Antibody substitutions at the surface of a Lactobacillus HicB-like antitoxin

The target is a Lactobacillus protein containing a HicB-like antitoxin domain, and its sequence here may cover just one domain: MNHKIVTYPAIFKPLENDVYVISFPDVKGAITEGQGLKDAMKMAADTLASRLYNKEKLPKSSNPKDIKTADDGSFVASVSADLTEAYRDRIDYQI

The starting binder is an antibody Fv, numbered sequentially along each chain: VH: QVQLVQSGAEVKKPGASVKVSCKASGYTFILYYINWVRQAPGQGLEWMGDILPAIDDTQYDKKFQGRVTMTRDTSISTAYMELSRLRSDDTAVYYCARFGFPFQGADPRAVWGQGTTVTVSS VL: DIQMTQSPSFLSASVGDRVTITCRASQGVDNELAWYQQKPEKAPKRLIYAASNLESGVPSRFSGSGSGTEFTLTISSLQPEDFATYYCQQLEYLPFTFGQGTKLEIK

Co-folded model of the target and the binder:
């Protein structure tokens, strides 16, 4: 079985108390937050999956090098989501 | 509880600028898009642009590109829309609104400000 | 830009009628469509989001359906307070355009 894996660059903006706000320049509405970087990566992947799992057309993924960040500690990291698994988890039902 | 309160009516001359404020309360301001929508007298709704306060990310309709600036002050949970080089056909009610893409797990409800009337006349 | 075309632009109906308003997108917008009600001198009020999800506090006589390019708002039994102008809006592609509006008046 072939899984559809997608990867998009995300901006991680640090806030107070080790909180990160995460947004995806290529995926409008894919925004979340995490407590610490490990949780932030997990929340980012889940948010990406939630926005895309049922989309007919996927947005084009930017090159991470082309993403501008503010001079506020923000950084870019690539985030991957398994859309096949996300679809099953959100749409599937037992009947 | 969730509320957007806008600044009062403005009367301006052609060529001037106007800056409308939109103060948010009752929710986590930085995590929701704020949209600006205008409505000329007797006309429909026109989306102007939006801002995501957490990262100061703005998108403008190309119709307003170069004349509109959307900003925010996160310390007072307030968004701003400034429109420059005003013309008589910029006469409208200007709304701020929280709609579209809620933070995952957050309240999805749309909320609109009361509107700000901007009149541009010679 | 995606054009959003509503039909009809004007509608006269009686209390108790079933009313249907259509919104057509110039290209597919998936399910990213909202419906709004606006009364004179008031801010718009969202009724439906994501094509078919009823906003909290909106009466169940309102429903939305459709995907892609064609969408429908239905009022199953018109009430006196439902006389207003109705707008659709797509939220799939920037700019997030509105339809031209449908004015619903009492017959």
């Amino acid at each position: 079985m072939n899984h559809k894996i997608v990867t998009y660059p995300a901006i991680f903006k640090p806030l107070e108390n080790d909180v990160y706000v995460i947004s995806f320049p290529d995926v409008k509405g894919a925004i979340t937050e995490g407590q610490g970087l490990k949780d932030a990566m997990k929340m980012a992947a889940d948010t990406l999956a939630s926005r895309l799992y049922n989309k007919e057309k996927l947005p084009k993924s930017s090159n991470p090098k082309d993403i501008k960040t503010a001079d506020d500690g923000s950084f870019v990291a690539s985030v991957s989501a398994d859309l096949t698994e996300a679809y099953r988890d959100r749409i599937d039902y037992q009947i | 509880q969730v509320q957007l309160v806008q600044s009062g009516a403005e009367v301006k001359k052609p060529g001037a600028s106007v800056k409308v404020s939109c103060k948010a309360s009752g929710y986590t301001f930085i995590l929701y898009y704020i949209n600006w929508v205008r409505q000329a007298p007797g006309q429909g709704l026109e989306w102007m642009g939006d801002i995501l306060p957490a990262i100061d990310d703005t998108q403008y309709d190309k119709k307003f590109q170069g004349r509109v600036t959307m900003t925010r002050d996160t310390s007072i949970s307030t968004a701003y829309m400034e429109l420059s080089r005003l013309r008589s056909d910029d006469t409208a009610v200007y709304y701020c609104a929280r709609f579209g893409f809620p933070f995952q797990g957050a309240d999805p409800r749309a909320v609109w400000g009361q509107g700000t009337t901007v009149t541009v006349s010679s | 830009d995606i054009q959003m075309t509503q039909s009809p632009s004007f509608l006269s109906a009686s209390v108790g009628d079933r009313v249907t308003i259509t919104c057509r997108a110039s290209q597919g917008v998936d399910n990213e469509l909202a419906w709004y009600q606006q009364k004179p001198e008031k801010a718009p009020k969202r009724l439906i989001y994501a094509a078919s999800n009823l906003e909290s506090g909106v009466p169940s006589r309102f429903s939305g359906s459709g995907s892609g390019t064609e969408f429908t708002l239905t009022i199953s039994s018109l009430q006196p307070e439902d006389f207003a102008t109705y707008y659709c809006q797509q939220l799939e592609y920037l700019p997030f355009t509105f339809g031209q509006g449908t004015k619903l008046e009492i017959k």

The target site spans strands (Lys13, Val21, Ser23, Ile31 to Glu33), a helical stretch (Asp46, Thr47, Ser50, Arg51) and loops carrying Lys28, Gly29 and Lys55. All structures and binding changes are computed, and none has been checked by measurement. Each trial modifies the reference, meaning the best design so far.

Trial 1. How would you describe the impact of heavy-chain Phe103Val on binding? Result: Positive, the prediction says. This CDR-H3 residue trades contact with target Ile31 and Thr32 for Thr47 and Arg51, suggesting that a compact side chain fits better against the helix. Hydrogen bonds also form from the heavy-chain Gln104 backbone to target Ser50, and from light-chain Asp30 to the target Lys57 backbone. Val103 is carried forward.

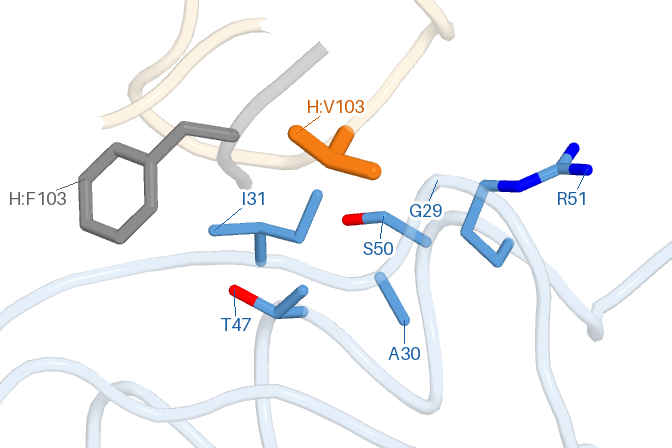
Heavy-chain Phe103Val, with the old side chain gray, the new one orange, and target residues including Ile31, Thr47 and Arg51 blue. Only one of the repeated predictions is pictured each time, with dashes for its possible hydrogen bonds; some don't hold up in repeat predictions, and the text doesn't count them.

Trial 2. What happens to affinity when heavy-chain Phe101Gly and Val103Asn are introduced? Result: Predicted affinity falls sharply. In the reference, Phe101 rests against target Lys28, Gly29 and Arg51, and Val103 against the helix. The variant cannot be placed reliably. Lost nonpolar packing is a plausible cause, though this pairing cannot apportion the blame.

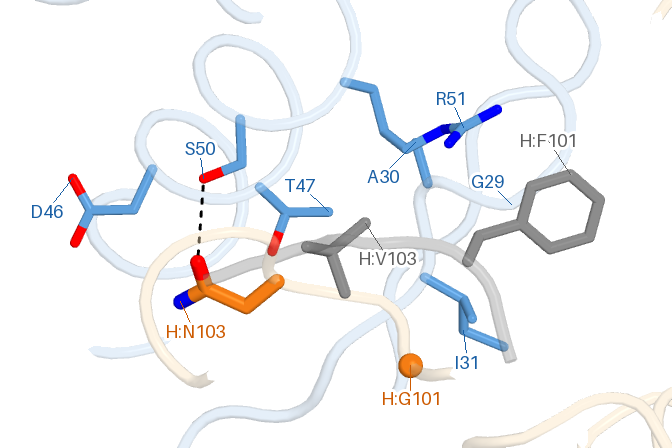
Heavy-chain Phe101Gly and Val103Asn with target Gly29, Thr47 and Arg51.

Trial 3. Tighter or looser binding after heavy-chain Leu52Phe? Result: Much looser, as modelled. The CDR-H2 leucine lies against target Ile31, whereas phenylalanine yields no dependable complex. Its rigid ring may be too bulky beside the strand.

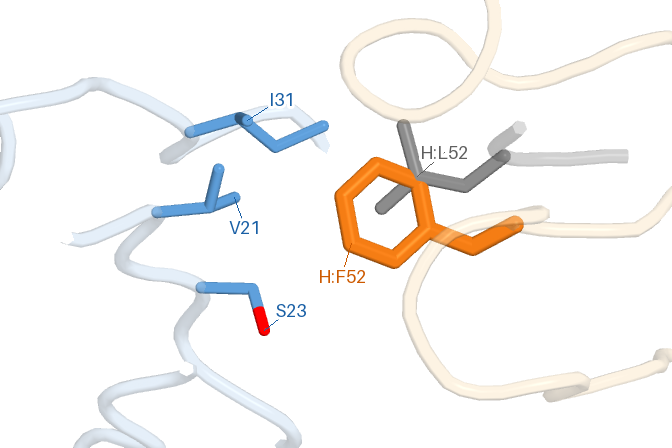
Heavy-chain Leu52Phe with target Val21, Ser23 and Ile31.

Trial 4. Does heavy-chain Phe101Gly alone improve binding? Result: No, a large predicted regression. Removing the ring that meets target Lys28, Gly29 and Arg51 leaves the binding geometry uncertain, probably through lost packing or a more flexible loop. This substitution could account for trial 2 without any harm from Asn103.

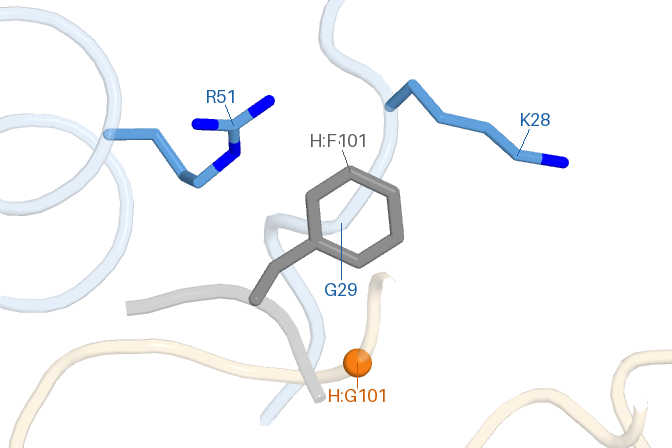
Heavy-chain Phe101Gly, overlaid on the reference pose, with target Lys28, Gly29 and Arg51.

Trial 5. If the reference acquires heavy-chain Gln104Pro, which direction does binding move? Result: Upward, by prediction. Glutamine hydrogen-bonds to target Arg90 and, through its backbone, Ser50. Proline instead nestles against target Asp46, Thr47 and Ser50, while light-chain Asp30 loses its bond to target Lys57. Closer packing and a stiffer CDR-H3 may outweigh the lost bonds. Pro104 joins the reference.

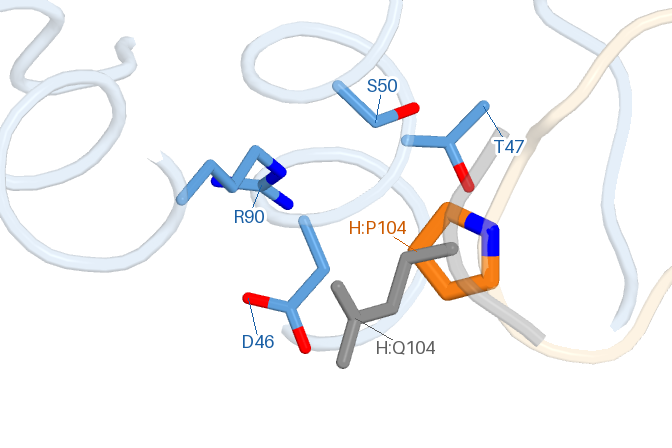
Heavy-chain Gln104Pro with target Asp46, Thr47, Ser50 and Arg90.

Trial 6. Does heavy-chain Val103Tyr cost us anything in binding? Result: Yes, a large loss is predicted. Valine fits against target Thr47 and Arg51, but tyrosine gives no trustworthy arrangement. Together with trial 1, this suggests that aromatic rings are too large here.

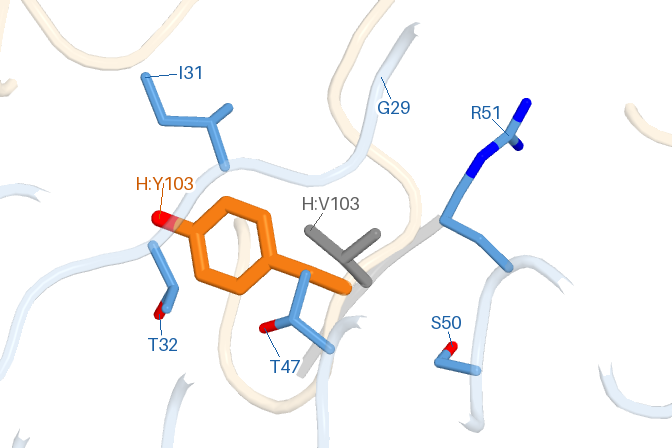
Heavy-chain Val103Tyr with target Ile31, Thr47 and Arg51.

Trial 7. How would you describe the impact of heavy-chain Phe101Asp with Pro102Leu? Result: Strongly negative for computed binding. Phe101 now contacts target Gly29 and Arg51, while Pro102 only grazes target Ser50. The variant's placement is unresolved. Losing the ring may again be responsible, but replacing the rigid proline could also contribute.

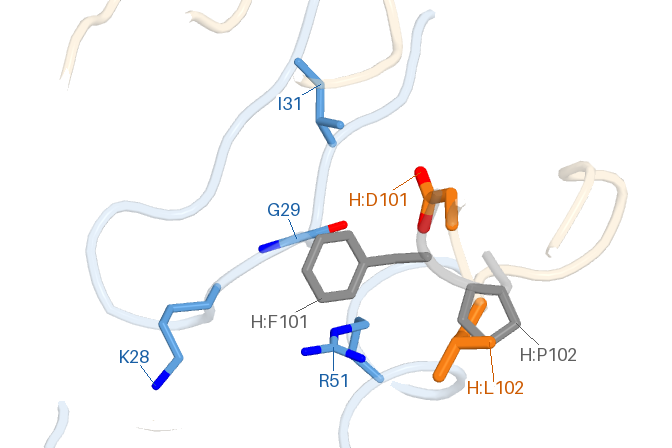
Heavy-chain Phe101Asp and Pro102Leu with target Lys28, Gly29 and Arg51.

Trial 8. What happens to affinity when heavy-chain Ala54Tyr is introduced? Result: Modelled affinity drops steeply. Tyrosine keeps alanine's backbone hydrogen bond to target Lys13 and its contact with Val21. It adds packing against target Lys13, Ser23 and Ile31, plus a hydrogen bond to Ser23. Elsewhere, light-chain Asp30 approaches the like-charged target Glu56, but the contacts do not readily explain so large a loss.

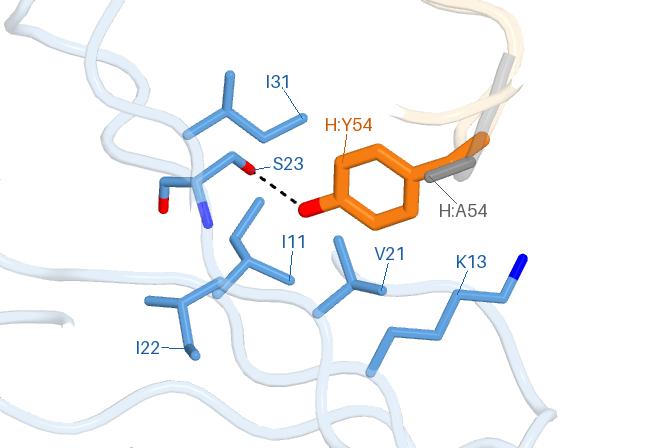
Heavy-chain Ala54Tyr with target Lys13, Val21, Ser23 and Ile31.

Trial 9. Tighter or looser binding after light-chain Glu32Asp? Result: Looser, by prediction. Either acid forms salt bridges with target Arg51 and Lys55, but the shorter aspartate may reach them less comfortably. Nearby in CDR-L1, Asp30 loses a hydrogen bond to the target Glu56 backbone.

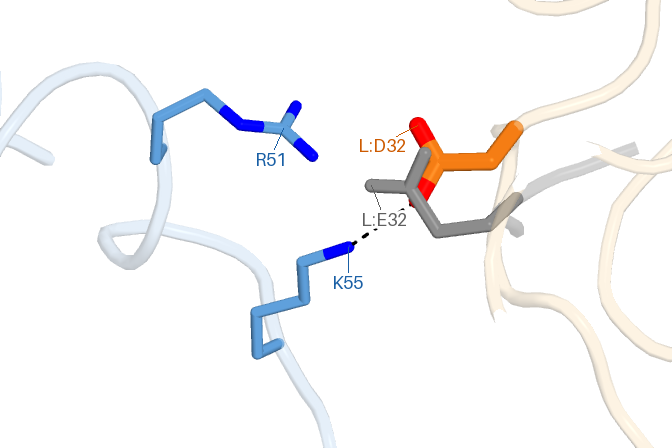
Light-chain Glu32Asp with target Arg51 and Lys55.

Trial 10. Does heavy-chain Asp50Glu improve binding? Result: No, a computed regression. The salt bridge to target Lys28 persists, so the contacts offer no clear explanation. Glutamate's extra length may make the same pairing more strained.

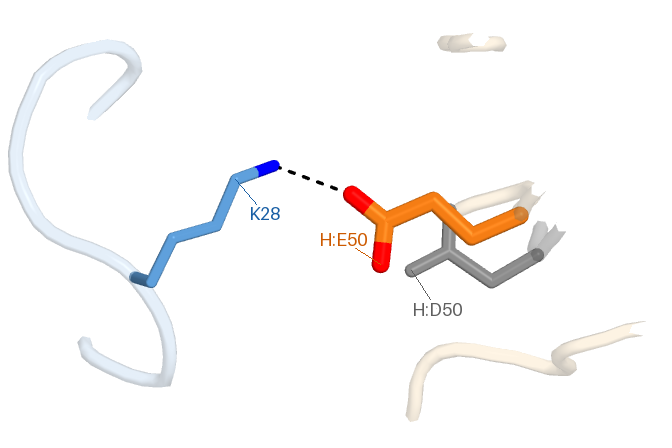
Heavy-chain Asp50Glu with target Lys28.

Trial 11. If the reference acquires heavy-chain Leu31His, which way does binding move? Result: Far downward, as modelled. This CDR-H1 leucine sits against target Val21 and Glu33, and with histidine no reliable pose emerges. A polar ring may be a poor replacement for leucine's hydrophobic surface.

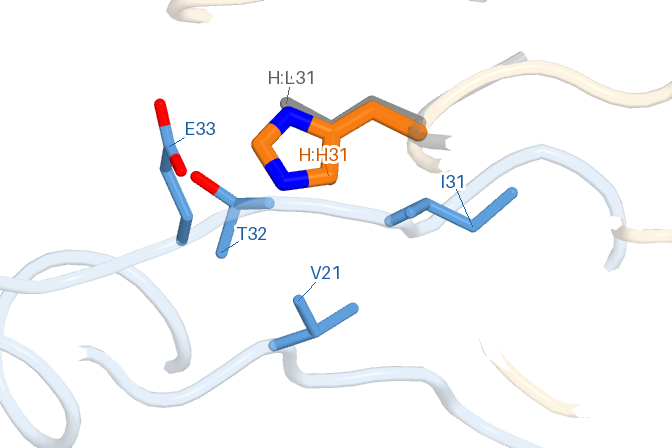
Heavy-chain Leu31His, overlaid on the reference pose, with target Val21 and Glu33.

Trial 12. Does light-chain Asp30Ser cost us anything? Result: No cost; predicted binding holds. Aspartate touches target Lys55 and hydrogen-bonds to the Glu56 backbone, whereas serine hydrogen-bonds to Lys55. Heavy-chain Tyr33 also trades contact with target Ile31 for Gly29. The exchanges seem to balance, and the reference keeps Asp30.

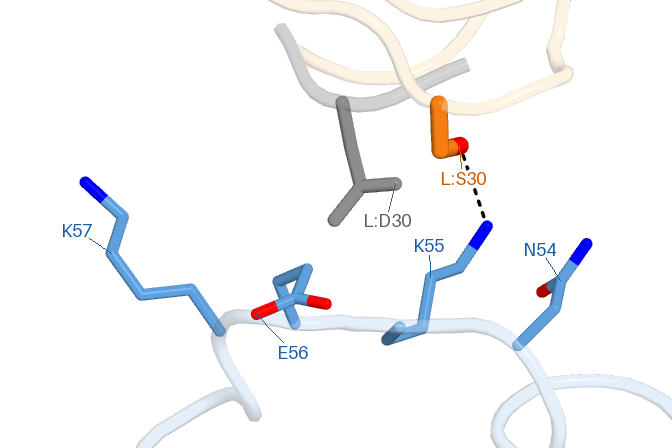
Light-chain Asp30Ser with target Lys55 and Glu56.

Trial 13. How would you describe the impact of heavy-chain Tyr33Glu with Leu52Asn? Result: Positive for predicted binding. Glutamate retains tyrosine's packing against target Lys28 and Ile31, adding a salt bridge to Lys28 and a hydrogen bond to the Gly29 backbone. Asparagine exchanges leucine's contact with target Ile31 for a hydrogen bond to Ser23. Heavy-chain Asn35 also gains a hydrogen bond to target Lys28. Better polar pairing probably helps, though neither substitution can be credited alone. Both are carried forward.

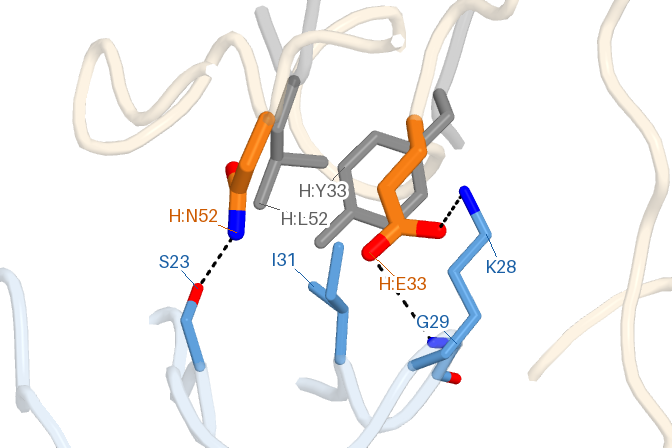
Heavy-chain Tyr33Glu and Leu52Asn with target Ser23, Lys28, Gly29 and Ile31.

Trial 14. What happens to affinity when light-chain Glu32Pro and Glu92Arg are introduced? Result: Computed affinity falls sharply. Both glutamates form salt bridges with target Lys55, and Glu32 also pairs with target Arg51. The variant has no convincing bound structure. Removing these acids and adding positive charge probably clashes with this basic patch, and proline may also distort CDR-L1.

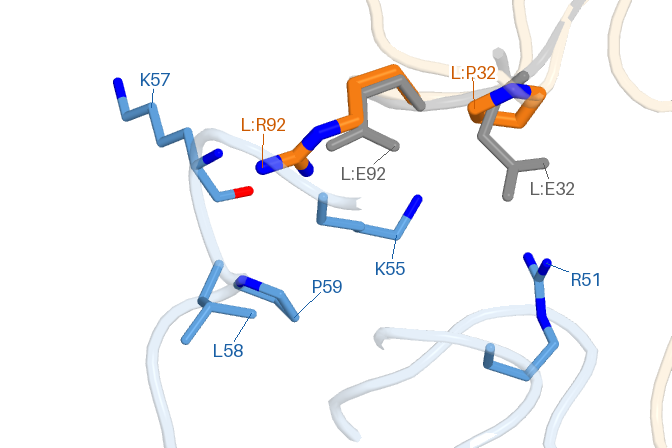
Light-chain Glu32Pro and Glu92Arg, overlaid on the reference pose, with target Arg51 and Lys55.

Trial 15. Tighter or looser binding after heavy-chain Ala106Val? Result: Neither, really, in the prediction. Alanine makes no consistent target contact, while valine reaches target Thr32. Heavy-chain Ala54 loses its backbone hydrogen bond to target Lys13, perhaps offsetting that gain. Ala106 stays.

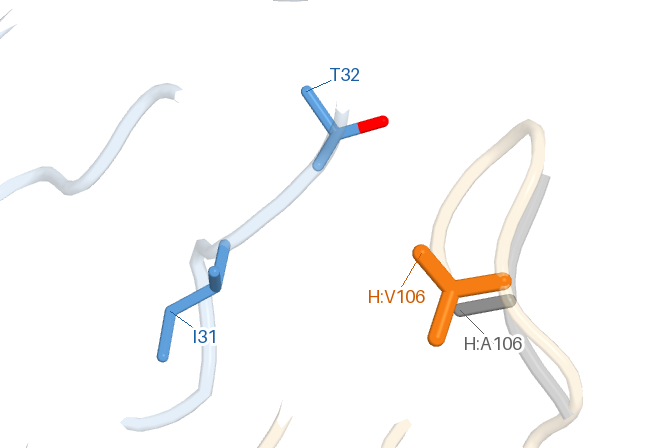
Heavy-chain Ala106Val with target Ile31 and Thr32.

Trial 16. Does heavy-chain Val103Thr improve binding? Result: No; modelled binding is about the same. Threonine shares valine's branched shape and its contacts with target Thr47 and Arg51, so shape may matter most here. Heavy-chain Pro104 regains contact with target Ser50, while heavy-chain Glu33 and Asn35 lose their hydrogen bonds to target Gly29 and Lys28. Val103 stays.

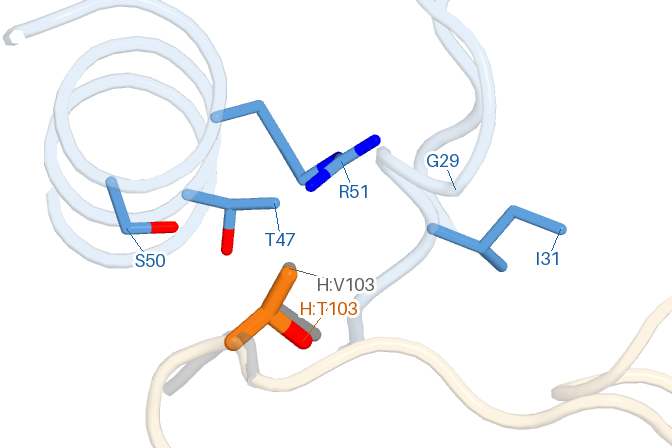
Heavy-chain Val103Thr with target Thr47, Ser50 and Arg51.

Trial 17. If the reference acquires heavy-chain Thr28Arg and light-chain Asn31Ser, which way does binding move? Result: It is predicted to stay flat. Arginine forms a salt bridge with target Glu33, where threonine has no lasting contact, and serine gives up asparagine's faint touch on target Asn54. Light-chain Asp30 gains a salt bridge to target Lys55, but heavy-chain Leu31, Ile55 and Pro104 each lose an interaction, possibly cancelling the gains. Neither substitution is kept.

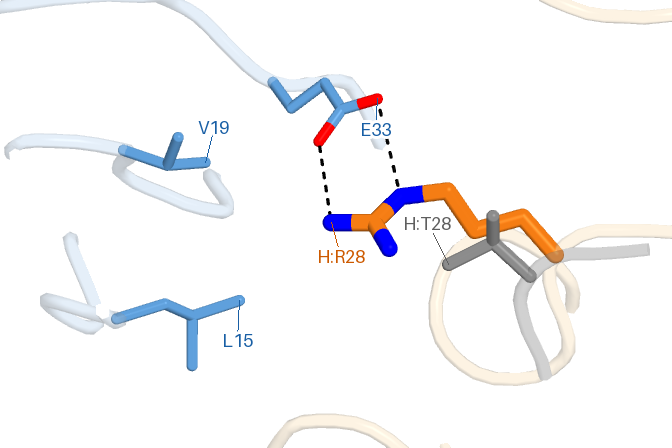
Heavy-chain Thr28Arg with target Leu15, Val19 and Glu33.

The best design overall comes from trial 13 and carries heavy-chain Tyr33Glu, Leu52Asn, Phe103Val and Gln104Pro. It is predicted to bind far better than the start.

Its sequences: VH: QVQLVQSGAEVKKPGASVKVSCKASGYTFILYEINWVRQAPGQGLEWMGDINPAIDDTQYDKKFQGRVTMTRDTSISTAYMELSRLRSDDTAVYYCARFGFPVPGADPRAVWGQGTTVTVSS VL: DIQMTQSPSFLSASVGDRVTITCRASQGVDNELAWYQQKPEKAPKRLIYAASNLESGVPSRFSGSGSGTEFTLTISSLQPEDFATYYCQQLEYLPFTFGQGTKLEIK

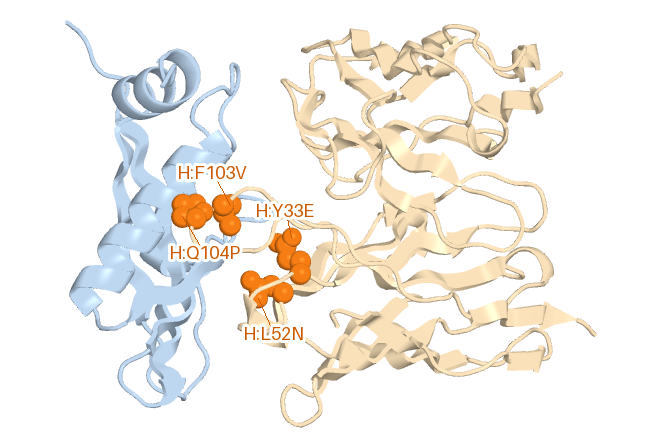
The final complex, with the target pale blue, the binder pale orange and the side chains that differ from the start as orange spheres.

What does this target want from a binder? The predictions favor acids of the appropriate length facing its basic residues. Heavy-chain Glu33 and Asp50 pair with target Lys28, and light-chain Glu32 and Glu92 serve the patch formed by target Arg51 and Lys55. Preserving charge alone is not enough at heavy-chain 50 or light-chain 32.

In CDR-H3, they favor aromatic Phe101 between the target's Lys28 loop and Arg51, a small branched valine or threonine at 103, and Pro104 against the helix. Along the target strands, they favor hydrophobic heavy-chain Leu31, small Ala54 and, in combination with heavy-chain Glu33, polar Asn52. Light-chain 30 and heavy-chain 106 tolerate the modest changes tried.

The predictions argue against aromatic rings at heavy-chain 52, 54 or 103, histidine at heavy-chain 31, removal of heavy-chain Phe101, and the joint replacement of light-chain Glu32 and Glu92 by proline and arginine. Extra contacts alone do not ensure better predicted binding.